# A nanobody against a Sphingomonadales DNA-binding protein

A glutamate sits where a loop near the target's N-terminus runs into a helix, offering a binder both backbone hydrogen bonds and a charged side chain. The target is a DNA-binding protein from Sphingomonadales, and the binder is a nanobody.

Target sequence: MSTQRLTQVEPAVVNKMAAMLKSQKPEVIQNHFGIGLNTWVKLREGKAIRHSVAVRLLQRLQKDELI

Starting nanobody: EVQLVESGGGLVKPGGSLRLSCAASGRTFSMARMAWFRQAPGKEREFVSAIRYDGSTDYADSVKGRFTISRDNAKNSLYLQMNSLRAEDTAVYYCAASFLISMEGYSPFDFYWGQGTLVTVSS

In silico complex, binder last:
Amino acid sequence: MSTQRLTQVEPAVVNKMAAMLKSQKPEVIQNHFGIGLNTWVKLREGKAIRHSVAVRLLQRLQKDELI
Amino acid sequence: EVQLVESGGGLVKPGGSLRLSCAASGRTFSMARMAWFRQAPGKEREFVSAIRYDGSTDYADSVKGRFTISRDNAKNSLYLQMNSLRAEDTAVYYCAASFLISMEGYSPFDFYWGQGTLVTVSS
């Protein structure tokens, strides 16, 4: 059984993401960050997410000049 | 992207001091975990010190009490004050930054890296 590598996103980044949202509806989260609600909940709770998802998120945030 | 440029390396006698600097390009240096790593010839790159977004620090046992990490978010700069230098501290020192926290400690692949600055400690 394979296990995906997990990683936590730095809390300061997640706090910045939260401050940018006008609402936490799934469509708003998807439009801003390209992630699903389940991933967002994990981030807000400080839980680790799949490394590939974290890398794509960070790349998007950097491309959008948000971090 | 994040760009990191180290400076301050050089030749120093044992017992001497050096201060390394790292200039970071970017918008949100203050949100990153910053670190110093070093690599001696023929050895693996090893952790030296880290400073988190909240200012808390961590040090490798081999440098505790001799090295001090600090950051200046207003200048987008990271520093490493190295005192009581020893021959075993000779290495290329790398500035590193990450927005990720490994569940298994640190992972070199999660960091953005500078090009390094050489520190030589020799009589």

Numbering is sequential along each chain, with no antibody scheme. The glutamate is target Glu10, and the site also takes in the loop from Arg5, helical residues such as Val13, His51 and Leu58, and the C-terminal Ile67. All structures and effects on binding described here are computed predictions, and none is a laboratory measurement. Each mutant is made from and compared with the parent, the best design so far.

## Around target Glu10

Tyr53Met replaces a CDR2 ring that rests against target Glu10, Pro11 and Ala12. The edit is predicted to improve binding greatly, and the mutant becomes the parent. Met53 makes no lasting target contact, and binder Thr28 leaves target Ile67. Lost contacts do not explain the gain, though the rigid ring may have crowded this edge of the site.

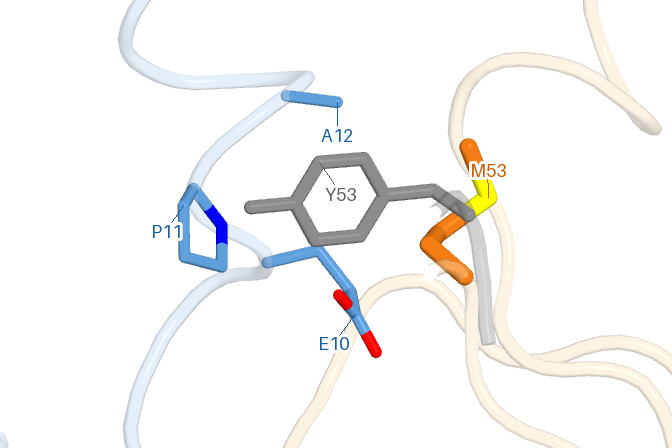
Tyr53Met beside target Glu10, Pro11 and Ala12, with the old side chain gray, the new one orange and target residues blue. Dashes in these pictures mark polar contacts in a single prediction; some don't hold up in repeat predictions, and the text doesn't count them.

In CDR3, Ser98Tyr enlarges a residue that only grazes target Glu10. Predicted affinity is far lower, so the serine stays. The mutant has no reliably modelled binding pose, perhaps because the base of the loop has no room for a ring.

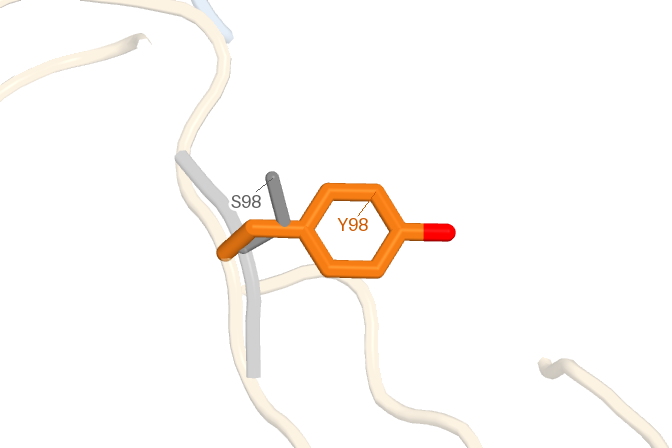
Ser98Tyr, with the mutant laid onto the parent's pose.

Arg33Thr shortens a CDR1 side chain that also has only marginal contact with target Glu10. This edit is predicted to stabilize the complex and is carried forward. Thr33 hydrogen-bonds to the glutamate, with backbone participation as well. A short polar group probably meets it at a better distance than the long arginine does, despite the arginine's complementary charge.

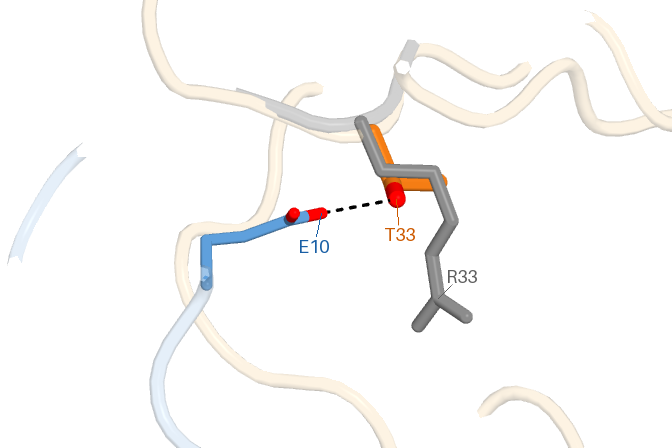
Arg33Thr next to target Glu10.

Ser98Ile puts a branched hydrocarbon in place of the CDR3 serine, which still just brushes target Glu10. It is predicted to be strongly deleterious and is dropped. Ile98 is no more engaged with the glutamate, and the nanobody shifts on the target. Taken with the tyrosine mutant, this suggests that the position needs a small residue, or the serine's particular hydroxyl, to seat the loop.

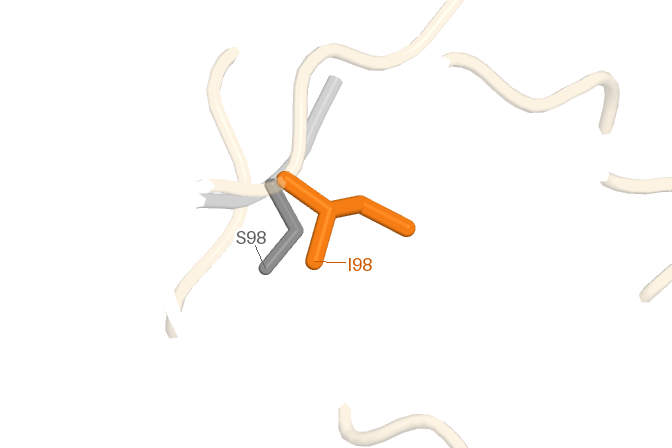
Ser98Ile in the binder's CDR3.

## The flanks at target Arg5 and Ala12

Ser107Asp adds a negative charge to CDR3 where the serine scarcely reaches target Arg5. The edit is predicted to be neutral, and the parent is unchanged. Asp107 does form a salt bridge with the arginine. The cost of stripping water from both charges may cancel their attraction.

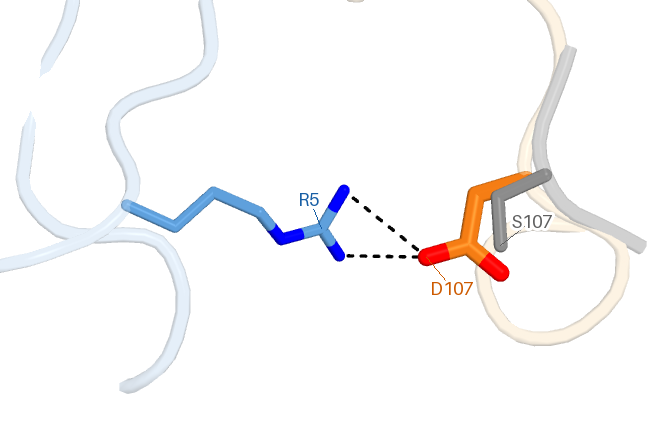
Ser107Asp near target Arg5.

In CDR1, Ser30Leu alters a residue in glancing contact with target Ala12. The mutant is predicted to impair binding and is set aside. Leu30 makes the same faint contact, so it probably adds hydrophobic surface without burying it.

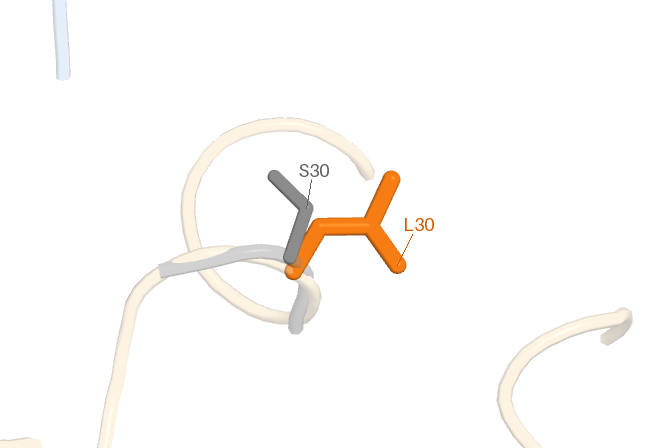
Ser30Leu in the binder's CDR1.

Ser107Tyr places an aromatic ring at the binder position that skims target Arg5. Predicted affinity is higher, and this mutant becomes the parent. Tyr107 lies against the arginine, while binder Phe109 gains contact with target His51. Aromatic faces pair well with arginine, and such packing may be worth more here than the aspartate's salt bridge, though the neighbouring contact could also contribute.

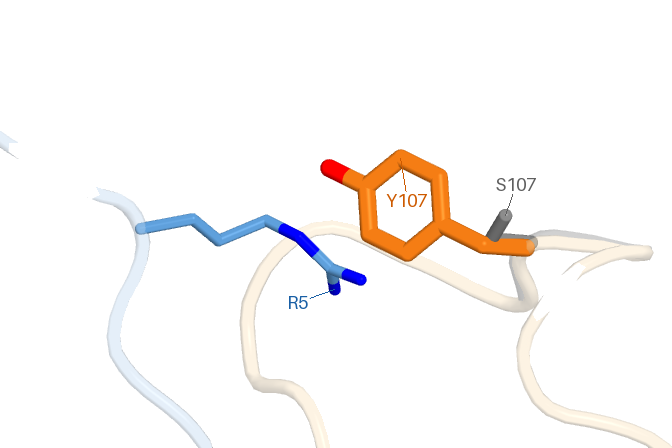
Ser107Tyr near target Arg5.

Ser30Gly removes the CDR1 side chain at the fringe of target Ala12. Predicted affinity is essentially unchanged, and the serine is retained. Gly30 remains at the same fringe. The hydroxyl appears dispensable, so the leucine's penalty more likely comes from its bulk or greasiness.

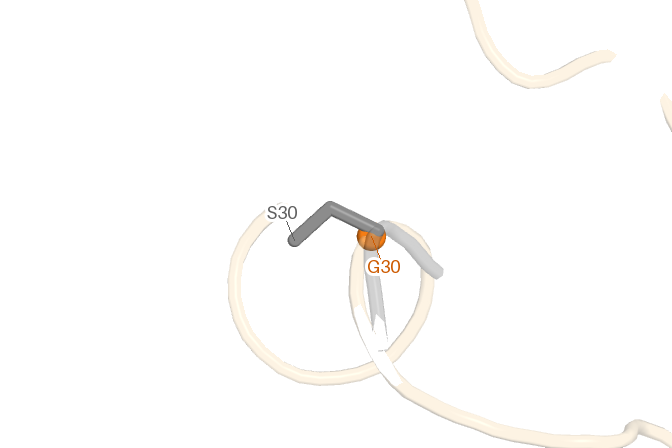
Ser30Gly in the binder's CDR1.

Next door, Met31Ile changes a binder residue nestled against target Ala12, Val13, Lys16 and Ile67. The edit is predicted to destabilize the complex severely and is not kept. No dependable pose emerges. Both residues are hydrophobic, but methionine's long, flexible chain may span this patch in a way that isoleucine, branched close to the backbone, cannot.

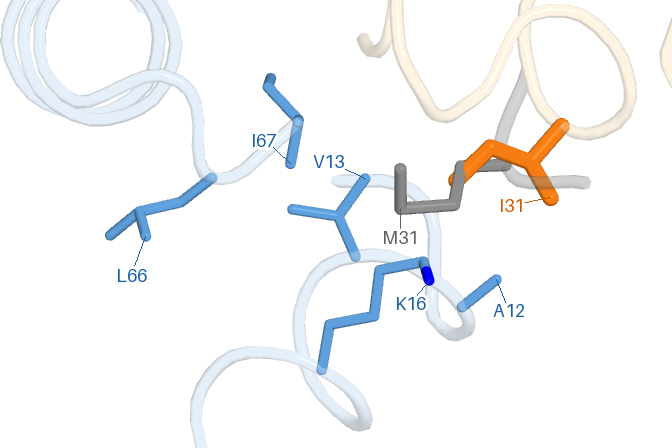
Met31Ile among target Ala12, Val13, Lys16, Leu66 and Ile67.

## CDR3 and the target's helical face

Pro108Tyr replaces a binder proline that has no persistent contact with the target. Predicted affinity falls steeply, and the proline stays. The mutant cannot be placed on the target with confidence. Proline restricts the backbone and may hold CDR3 in its binding shape, or the tyrosine may simply be too large to fit.

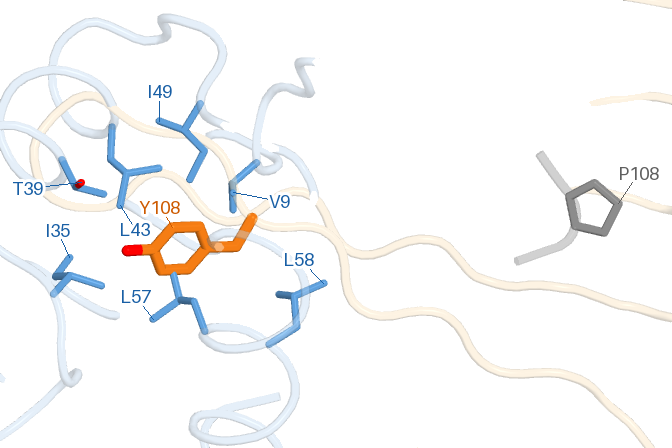
Pro108Tyr laid onto the parent's pose, with target Val9, Ile35, Thr39, Leu43, Ile49, Leu57 and Leu58.

Asp110Leu takes away the binder carboxylate that forms a salt bridge with target Arg5 and a hydrogen bond with target His51. This is predicted to impair binding heavily, so the parent stands. The resulting pose is uncertain. Leucine has a similar branched outline but can make neither polar interaction, which probably accounts for the loss.

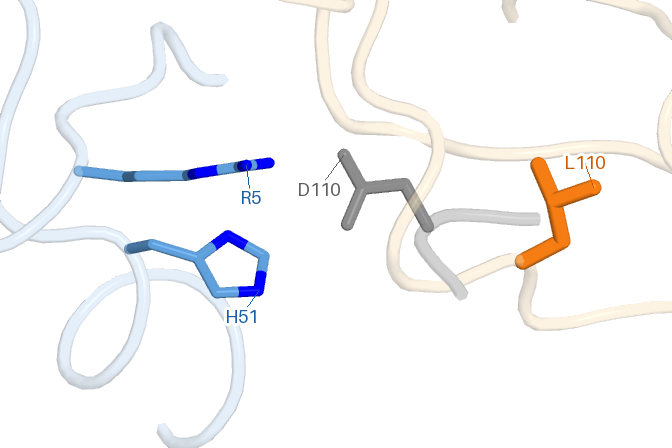
Asp110Leu with target Arg5 and His51.

Phe99Trp enlarges a binder ring that sits against target Val13, Leu58 and Ile67, on a residue whose backbone pairs with that of target Glu10. The edit is predicted to be highly deleterious and is discarded. Trp99 keeps these contacts, but binder Leu100 loses its packing against target Val9. The larger ring may fit only by displacing its neighbour.

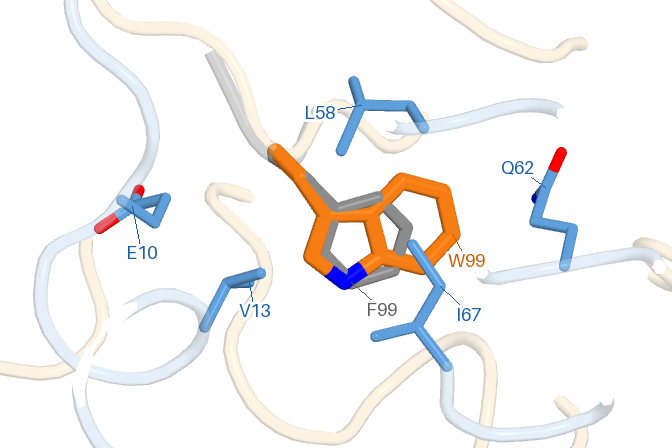
Phe99Trp surrounded by target Glu10, Val13, Leu58, Gln62 and Ile67.

## The target's C-terminal end and N-terminal loop

Arg27Lys keeps the charge of a CDR1 residue that lies along target Glu65, Leu66 and Ile67, hydrogen-bonds to the Glu65 backbone and sits near the like-charged target Lys16. The predicted effect is neutral, and the arginine remains. Lys27 preserves the hydrogen bond and the Ile67 contact. These may be the interactions that matter, or reduced packing may be offset by less repulsion from Lys16.

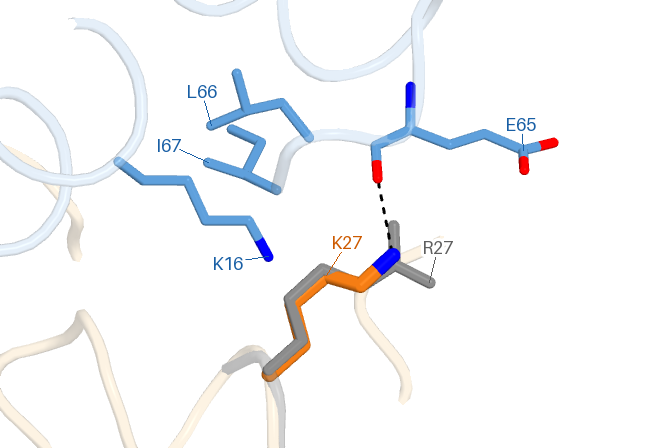
Arg27Lys with target Lys16, Glu65, Leu66 and Ile67.

Leu100Tyr introduces a ring where the CDR3 leucine meets target Thr7, Val9 and Leu58. Predicted affinity is much lower, and the edit is rejected. Tyr100 touches the same residues, binder Ser102 reaches target Arg5, and binder Met103 gains packing and a backbone hydrogen bond with target Leu6. However, binder Ile101 loses its backbone hydrogen bond to target Thr7 and its packing against target Gln8, and binder Arg27 no longer packs against target Glu65. The ring seems to rearrange CDR3 along the target loop, with new contacts that do not repay the old.

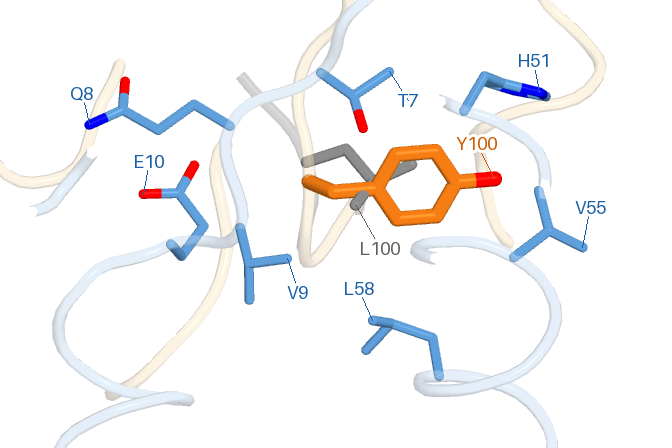
Leu100Tyr with target Thr7, Gln8, Val9, Glu10, His51, Val55 and Leu58.

Leu100Ile moves only the branch point of the same side chain against target Thr7, Val9 and Leu58. It is predicted to destabilize the complex, though less than the tyrosine, and the leucine is kept. Ile100 holds those contacts, and binder Ser102 and Glu104 engage target Arg5 by a hydrogen bond and by packing, respectively. The backbone hydrogen bond from binder Ile101 to target Thr7 is again lost, suggesting that leucine's shape keeps the two loops aligned.

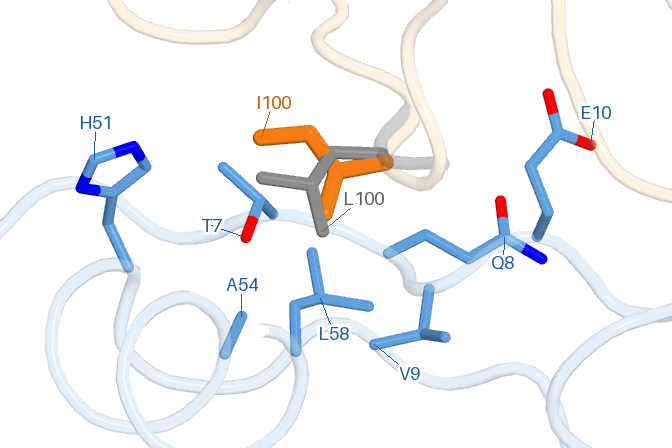
Leu100Ile with target Thr7, Gln8, Val9, Glu10, His51, Ala54 and Leu58.

Arg27Trp exchanges the binder arginine along target Glu65, Leu66 and Ile67 for an uncharged ring system. The edit is predicted to impair binding sharply and goes no further. Trp27 leans on target Lys16 and Ile67, but gives up the Glu65 backbone hydrogen bond and the packing with Glu65 and Leu66. Since lysine is tolerated, a long, flexible, positive hydrogen-bond donor probably matters more than relief of the nearby charge repulsion.

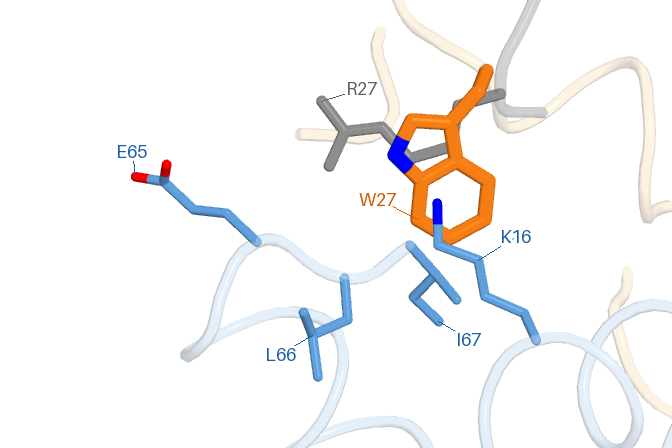
Arg27Trp with target Lys16, Glu65, Leu66 and Ile67.

Tyr112Leu replaces a CDR3 residue that both hydrogen-bonds to and rests on target Gln62. A large drop in predicted affinity follows, leaving the parent as it is. Leu112 has no stable target contact, and target Ile67 trades its contact with binder Arg27 for one with binder Thr28. Leucine likely lacks the reach, as well as the hydroxyl, to hold the glutamine.

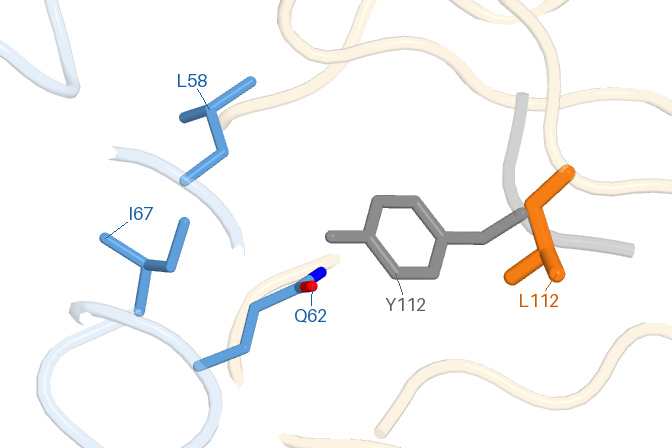
Tyr112Leu near target Leu58, Gln62 and Ile67.

Ile101Leu swaps isomers at a CDR3 residue that makes backbone hydrogen bonds with target Thr7 and Gln8 and packs against target Gln8 and Glu10. It is predicted to be strongly deleterious and is not adopted. Leu101 retains all these interactions, and binder Phe109 even gains contact with target Arg5, so the contacts do not explain the result. One possibility is that isoleucine's preference for an extended backbone helps to preorganize this segment.

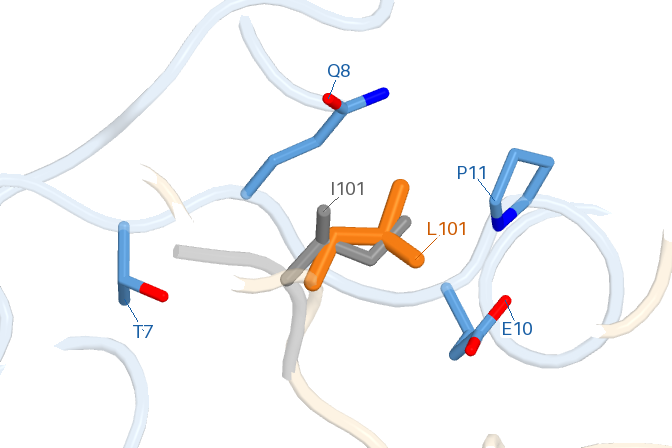
Ile101Leu beside target Thr7, Gln8, Glu10 and Pro11.

## The whole interface

The best design overall carries Arg33Thr + Tyr53Met + Ser107Tyr. Its predicted affinity is far higher than that of the starting nanobody, and its interface is modelled with confidence.

Final nanobody: EVQLVESGGGLVKPGGSLRLSCAASGRTFSMATMAWFRQAPGKEREFVSAIRMDGSTDYADSVKGRFTISRDNAKNSLYLQMNSLRAEDTAVYYCAASFLISMEGYYPFDFYWGQGTLVTVSS

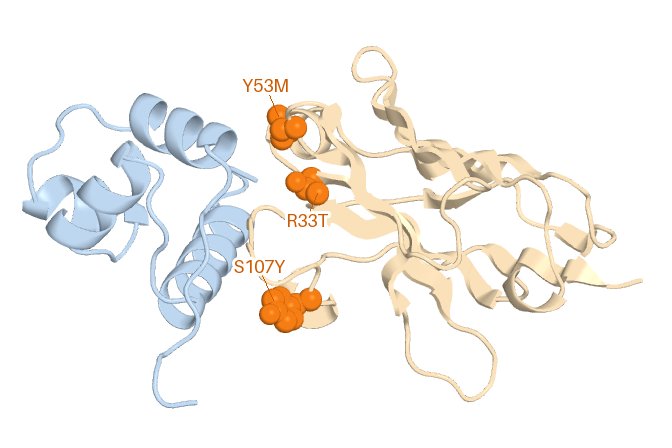
The final complex, with the target pale blue, the binder pale orange and the side chains that differ from the start as orange spheres.

The predictions favor a binder whose CDR3 pairs its backbone with the target loop from Thr7 to Glu10 and presents hydrophobic side chains of exact shape: Phe99 toward target Val13, Leu58 and Ile67, Leu100 toward target Val9, and Ile101 along target Gln8. In CDR1 they favor a flexible Met31 and a long, positive donor, arginine or lysine, at position 27. The preferred polar anchors are binder Thr33 for target Glu10, binder Asp110 for target Arg5 and His51, and binder Tyr112 for target Gln62. At binder position 107, a ring against target Arg5 is favored over an opposite charge.

Binder positions with little direct contact matter too, with the predictions preferring methionine to tyrosine at 53, serine at 98, serine or glycine at 30, and proline at 108. They disfavor added bulk at 30, 98, 99 and 100, hydrophobic replacements for the hydrogen-bonding residues at 27, 110 and 112, and changes of branching at 31, 100 and 101, however conservative those look in the sequence.